# Side-chain preferences of a minibinder against MraZ

A tyrosine, set beside a phenylalanine on one helix, marks the binding site studied here on the transcriptional regulator MraZ from Cyclobacteriaceae. Leucines extend this aromatic pair into a nonpolar patch, and charged residues border it. The binder has 78 residues in three helices. All structures are modelled, and every gain, loss or retention of binding is a computed estimate rather than a measurement.

Target sequence, possibly one domain of the protein: MGVFTGDYICKLDAKGRLVLPARLKASLPESPSNELYLRKGLENCLVLRTHLEAKKEYSLLANLDATDERVRDFQRAYFRREVIVEMDSAGRILIPKNLLLYAKLEDSASVIGIGTRIEIWNTESLDAREEAALGNYAAMYSEFMGKNG

Starting binder: SFPEKVLDSLLKMPKPPSEEEFEKMIFDAKKELLEIYKKEFPDFSEKDYQEFISDASALFDLMVPIWQFMVEQWEASQ

In silico complex, binder last:
């Protein structure tokens, strides 16, 4: 329930629309809207999150010390770069051109579920960075559960 | 709160950390956050683990764009 897994190759149409894989779509929580939250990720990928996960990030942002000019500058930059995408009836999201360019996406993408988020990658870029995230979550889970065991 | 303190302290650095320093900051923050959760959860459940992962993801997913922003601002000012 909101845990995304799997590695998928997806096609992009000429307008930049991408059909979410059925298994990832099935993992979305029930929601009155089909809104998803898209932004730039590290290493020239895109990060797609649910409303629930985005809301946790917004709460942290809202509670930063906004008397500091650097905090205010970041808050503005963050929200100017956030894109709300609506998933249509066919399960498609529209990726804006500036994000397609950032992630070097043309006619296909690798779409991976990494627990609380979905990442969208140029496939060659992802292959070059393999192994990055899964070991980290496994280590944290083992340490969390082992301490109480 | 600890996550807010981590984000505030990163944003207030006079220059962006190097990639190596940033990776260490993430590692240290993950470790400390996990210790906080271990103190608060006497029984470990799958729900507790998922909540920890979600909160940890929000923190670390924000540390990345903060660092990228700081690097961009620093490079523009050189």
């Amino acid at each position: 329930m909101g845990v995304f897994t799997g590695d998928y190759i997806c096609k992009l149409d000429a307008k930049g629309r991408l059909v979410l894989p059925a298994r990832l779509k099935a993992s979305l929580p029930e929601s009155p809207s089909n809104e998803l939250y898209l932004r730039k990720g590290l290493e020239n990928c895109l990060v797609l999150r649910t409303h629930l996960e985005a809301k946790k990030e917004y709460s942290l942002l809202a509670n930063l010390d906004a008397t500091d000019e650097r905090v205010r500058d970041f808050q503005r930059a963050y929200f100017r770069r956030e894109v709300i995408v609506e998933m249509d009836s066919a399960g498609r999201i529209l990726i804006p051109k500036n994000l397609l360019l950032y992630a070097k996406l043309e006619d296909s993408a690798s779409v991976i579920g990494i627990g609380t988020r979905i990442e969208i990658w140029n496939t060659e870029s992802l292959d070059a960075r393999e192994e990055a995230a899964l070991g980290n979550y496994a280590a944290m889970y083992s340490e969390f559960m082992g301490k109480n065991g | 709160s600890f996550p807010e303190k981590v984000l505030d302290s990163l944003l207030k650095m006079p220059k962006p950390p190097s990639e190596e320093e940033f990776e260490k900051m993430i590692f240290d923050a993950k470790k400390e956050l996990l210790e906080i959760y271990k103190k608060e959860f006497p029984d470990f459940s799958e729900k507790d683990y998922q909540e920890f992962i979600s909160d940890a993801s929000a923190l670390f997913d924000l540390m990345v764009p903060i660092w990228q922003f700081m690097v961009e601002q620093w490079e523009a000012s050189q």

Each design is made from the running best and compared with it. Edits always refer to the binder.

## Helix 1 and the nonpolar patch

E4V, in helix 1, is predicted to boost binding. The glutamate hydrogen-bonds to target N63, whereas valine gives up that bond and rests against both N63 and L64 of the target. Added nonpolar contact or removal of the charge could account for the gain. The edit is carried forward.

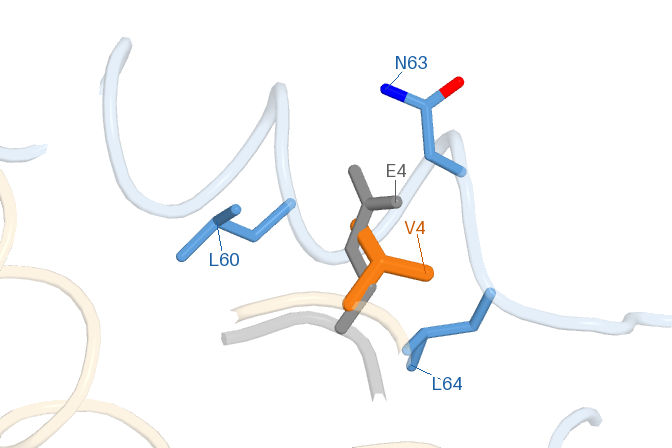
E4V beside target L60, N63 and L64, with the old side chain in gray, the new one in orange and target residues in blue. The close-ups each come from a single predicted structure, whose polar contacts are dashed; only those that persist from model to model count as bonds in the text.

F60Q+P65A, in helix 3, is superior by the score, and both edits are kept. Binder F60 has no consistent partner, and glutamine only grazes target R117. At position 65, proline touches target F74 in the running best, while alanine reaches Y78 as well. Removing a mid-helix proline plausibly steadies the helix, but neither edit is tested alone.

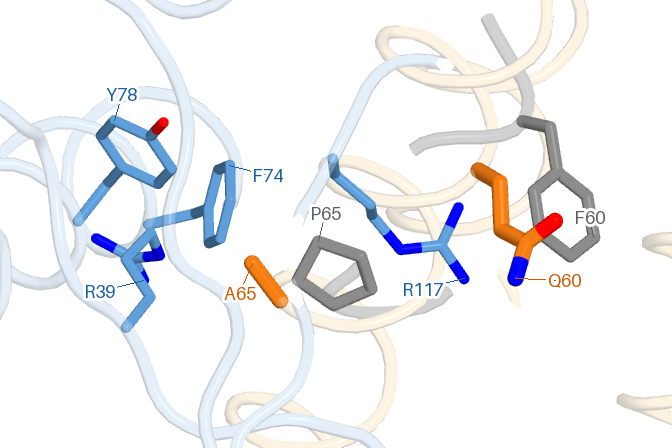
F60Q+P65A with target R39, F74, Y78 and R117.

L7Y makes the design far less likely to bind, by the model. This helix 1 leucine lies across target L60 and L64, and tyrosine retains only L64. Binder V4 and D8 also lose contacts, suggesting that the larger ring disturbs the seating of the helix. Leucine stays.

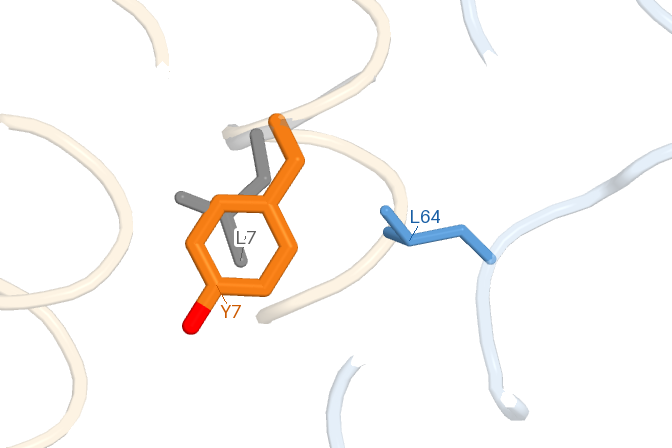
L7Y near target L64, with the old binder laid onto the new pose.

## The contact face of helix 3

L62F is expected to reduce affinity sharply and is dropped. Binder L62 sits among target E57, L60, L61 and Y78, and phenylalanine meets the same residues. The contacts alone do not explain the loss, although a rigid ring may fit poorly in a space that suits a branched side chain.

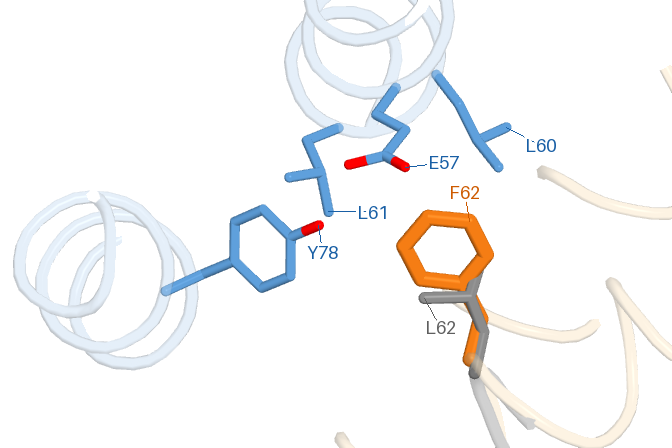
L62F among target E57, L60, L61 and Y78, with the old binder superposed on the new pose.

F69Y leaves predicted binding about the same. Either ring lies against target D73, F74 and A77, and the added hydroxyl finds no hydrogen-bond partner on the target. The shared aromatic ring appears sufficient, and phenylalanine is retained.

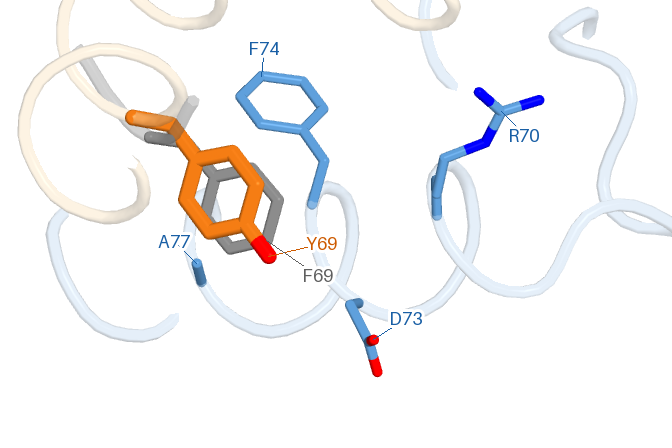
F69Y with target R70, D73, F74 and A77.

A58N is inferior by the score. Alanine rests on target K56, while asparagine also hydrogen-bonds to that residue's backbone and touches target E57. However, binder D55 loses its salt bridge to K56, and binder S54 no longer packs against it. The larger side chain seems to gain its contacts at its neighbours' expense, so alanine stays.

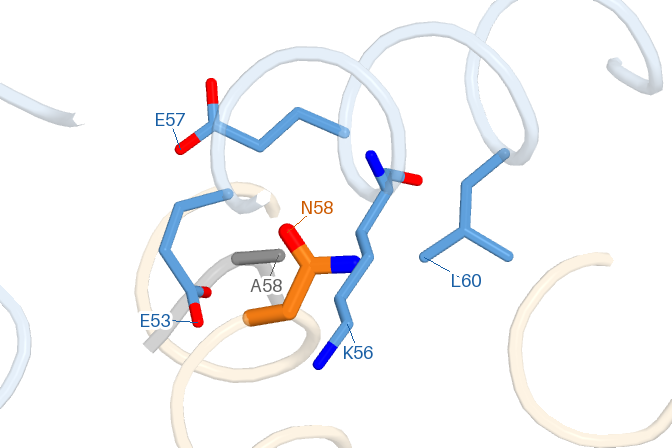
A58N with target E53, K56, E57 and L60.

With D61N, the design is more likely to bind, by the model. Aspartate forms a salt bridge with target R117 but sits close to the negative charge of target E57. Asparagine, similar in size and neutral, gives up the bridge and hydrogen-bonds to E57, which now also touches binder A58. Relief of repulsion probably outweighs the lost ion pair and some lost helix 1 contacts. This design becomes the running best.

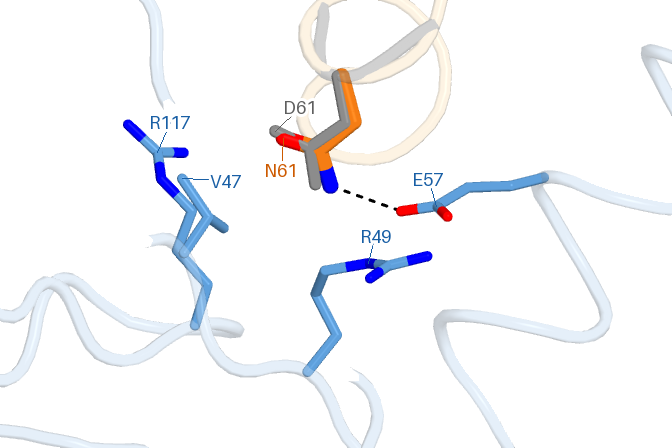
D61N with target V47, R49, E57 and R117.

## The ends of helices 1 and 3

V4A is expected to leave affinity essentially unchanged. In the running best, valine contacts only target N63, and alanine just brushes N63 and L64. Since the smaller residue serves about as well, the earlier gain at this position may owe more to losing glutamate than to valine's packing. Valine remains.

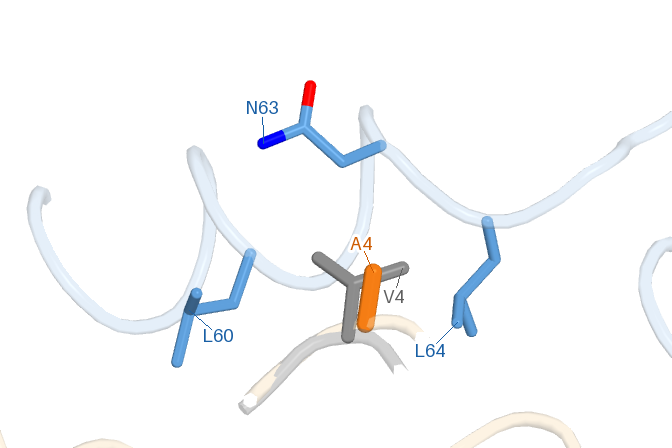
V4A beside target L60, N63 and L64.

E51A is roughly equivalent by the score and is not adopted. It removes a salt bridge between the early part of helix 3 and target K56, leaving only a glancing contact. Binder D55 also pairs with that lysine, which may make the bridge from E51 dispensable.

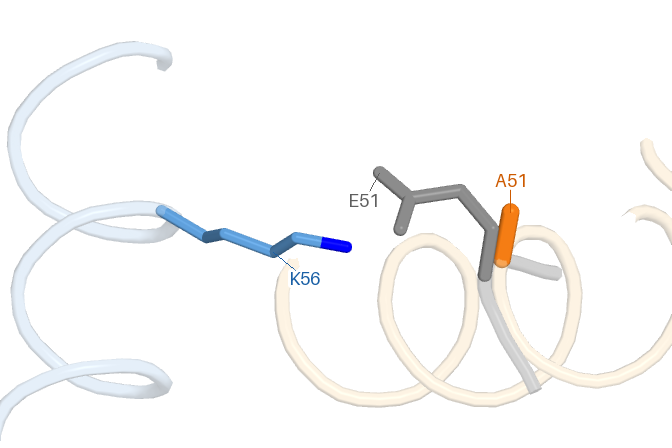
E51A beside target K56.

P3M yields a design about as likely to bind, by the model. Both residues touch target L60 from the start of helix 1. The longer methionine finds no additional partner, and binder S54 and A58 lose some packing. Proline is kept.

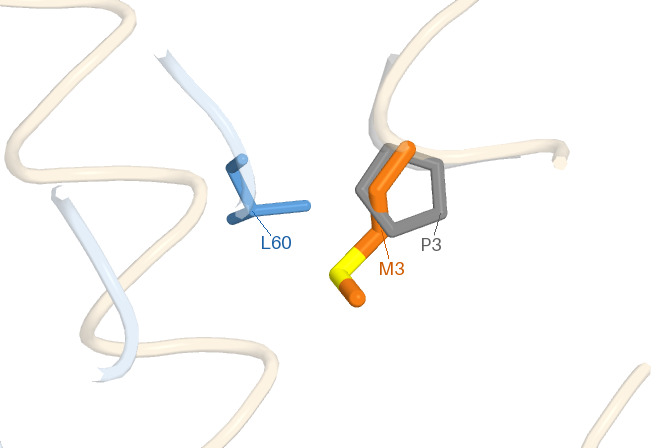
P3M beside target L60.

S54Y+E72Y is predicted to diminish binding. Binder S54 hydrogen-bonds to target E53 and K56, whereas tyrosine simply lies against K56 and T116. Farther along helix 3, the salt bridge from binder E72 to target R81 gives way to a marginal contact. Both edits sacrifice polar interactions with charged residues, so either or both may be responsible. Neither is carried forward.

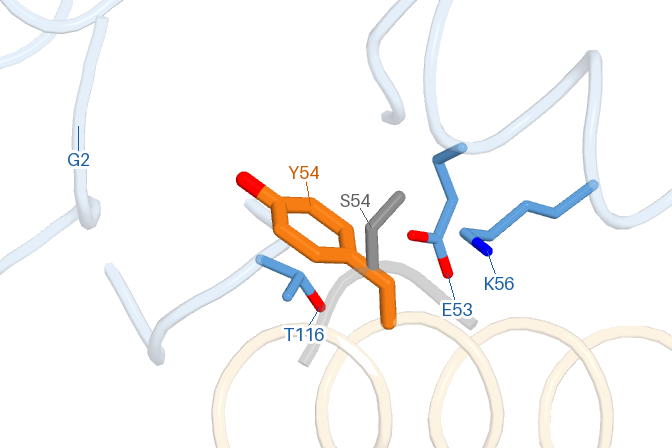
S54Y with target G2, E53, K56 and T116.

L11P+M70Q is far inferior by the score and is discarded. Binder L11 nestles against target R70, V71 and F74, while binder M70 only skims R70. Neither replacement holds a lasting contact. The binder shifts on the target, with P3, V4 and L7 losing contacts and helix 2 meeting target L60 and N63 instead. Proline is the likelier cause, since it removes a nonpolar anchor and lacks the backbone NH used in helical hydrogen bonding, but the pair does not isolate it.

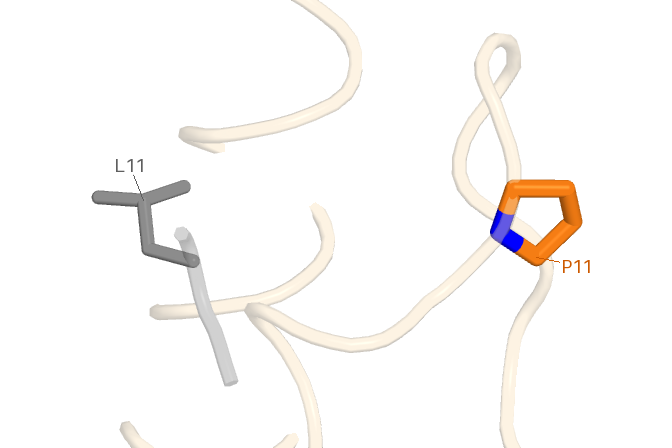
L11P with the old binder laid onto the new pose and no target residue near enough to draw.

## The middle of helix 3

S57H is expected to reduce affinity. Serine hydrogen-bonds to target T116 and sits against it. Histidine keeps that bond, adds another to target R117 and moves its packing to the arginine. These contacts offer no clear reason for the decline, though the bulkier ring may be awkward to accommodate. Serine stays.

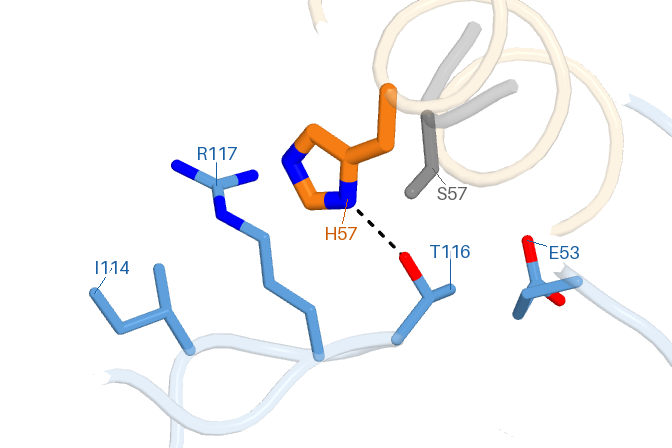
S57H with target E53, I114, T116 and R117.

L62R is predicted to diminish binding greatly. Leucine contacts target E57, L60, L61 and Y78, but the arginine variant cannot be placed reliably, so its contacts are unknown. Burying a charge among largely nonpolar groups is probably costly. Taken with L62F, the result suggests that this pocket selects for both shape and hydrophobicity, and leucine is retained.

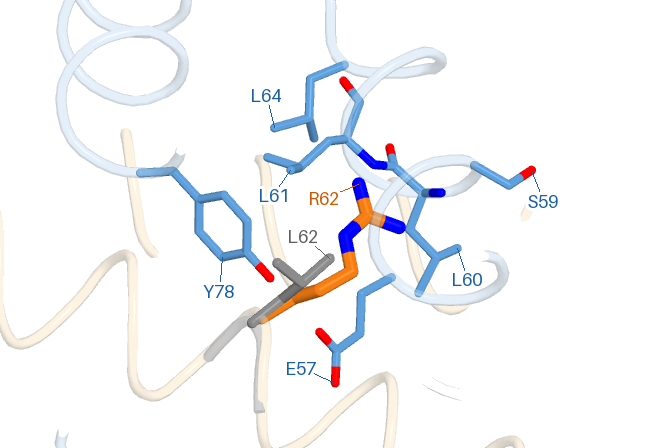
The L62R variant laid onto the earlier design's pose, with target E57, S59, L60, L61, L64 and Y78.

V64H leaves the design less likely to bind, by the model. Valine presses against L42 in a target loop, which histidine hardly reaches. A compact nonpolar side chain presumably matches that leucine better than a polar ring does. The edit is dropped.

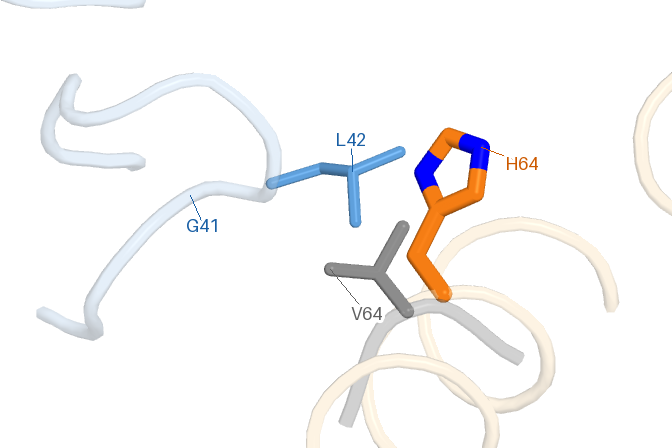
V64H beside target G41 and L42.

## Loops and the interface rim

E23K, in helix 2, is expected to enhance affinity. Glutamate makes only faint contact with target R129. Lysine lies along target L42 and E43 and forms a salt bridge with E43, while binder Q68 gains a hydrogen bond to the backbone of target K40. Closer engagement of this loop apparently outweighs placing a positive charge near R129. The edit joins the running best.

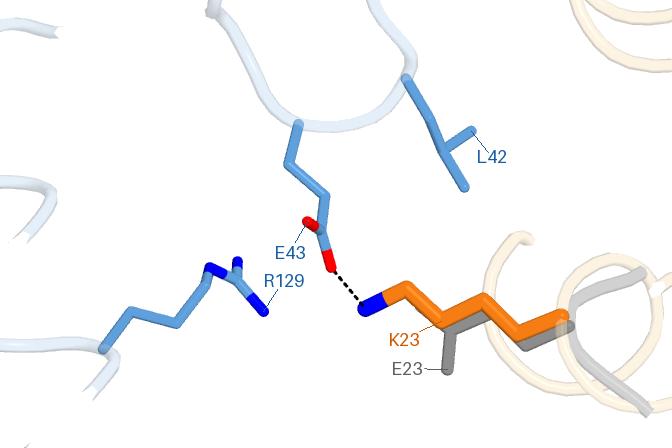
E23K with target L42, E43 and R129.

M13L has no appreciable effect on predicted binding. The methionine, in the loop after helix 1, only brushes target R70, and leucine makes no persistent contact. There seems to be little interaction here to lose, and methionine remains.

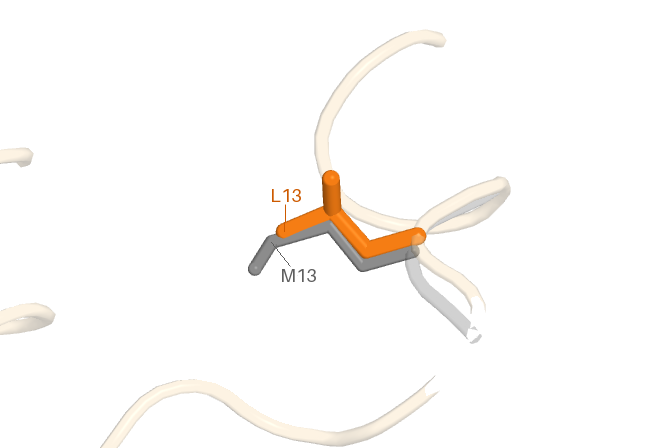
M13L, with no target residue close enough to be shown.

S54A+W67Y is on a par with the running best by the score and is not adopted. Alanine loses the serine's hydrogen bond to target K56 but still touches that residue and also meets target M1. Tyrosine covers target L42, as tryptophan does. Unless the two edits offset each other, neither the hydroxyl at position 54 nor the larger ring at 67 is essential.

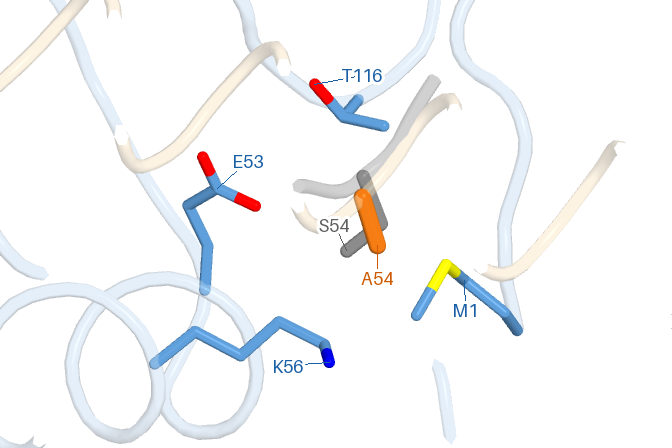
S54A with target M1, E53, K56 and T116.

## The whole interface

The best design overall carries E4V+E23K+F60Q+D61N+P65A and is far superior to the starting binder by the score. Its interface is predicted with confidence.

Final binder: SFPVKVLDSLLKMPKPPSEEEFKKMIFDAKKELLEIYKKEFPDFSEKDYQEFISDASALQNLMVAIWQFMVEQWEASQ

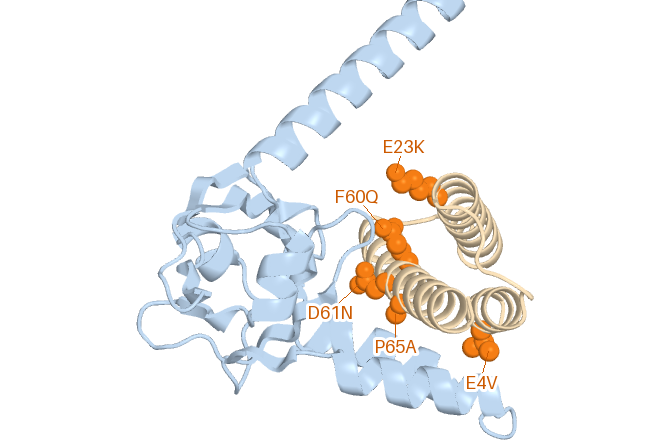
The final complex, with the target in pale blue, the binder in pale orange and side chains that differ from the start as orange spheres.

The predictions favor a nonpolar core built on binder leucines. L62 fits among target L60, L61 and Y78, and L7 spans target L60 and L64. Binder L11, against target V71 and F74, probably belongs with them, although it is changed only as part of a pair. On helix 3, A65, I66 and either phenylalanine or tyrosine at 69 cover target F74, while valine at 64 and an aromatic residue at 67 meet target L42.

Around this core, the predictions favor side chains matched to the local charge: a neutral amide at binder position 61 facing target E57, a lysine at 23 facing target E43, and a small uncharged residue at 4. Small residues suit positions 57 and 58, and possibly 54. The best design keeps salt bridges from binder D55 to target K56 and from binder E72 to target R81, whereas the one from binder E51 appears optional.

The changes to avoid, by the model, are a bulky ring at binder position 7 or 62, a positive charge at 62, histidine at 57 or 64, asparagine at 58 and, probably, proline within a contacting helix. An added hydrogen bond is no guarantee of improvement: it accompanies a predicted gain at 61, where a repulsion is also removed, but predicted losses at 57 and 58, where the side chain grows.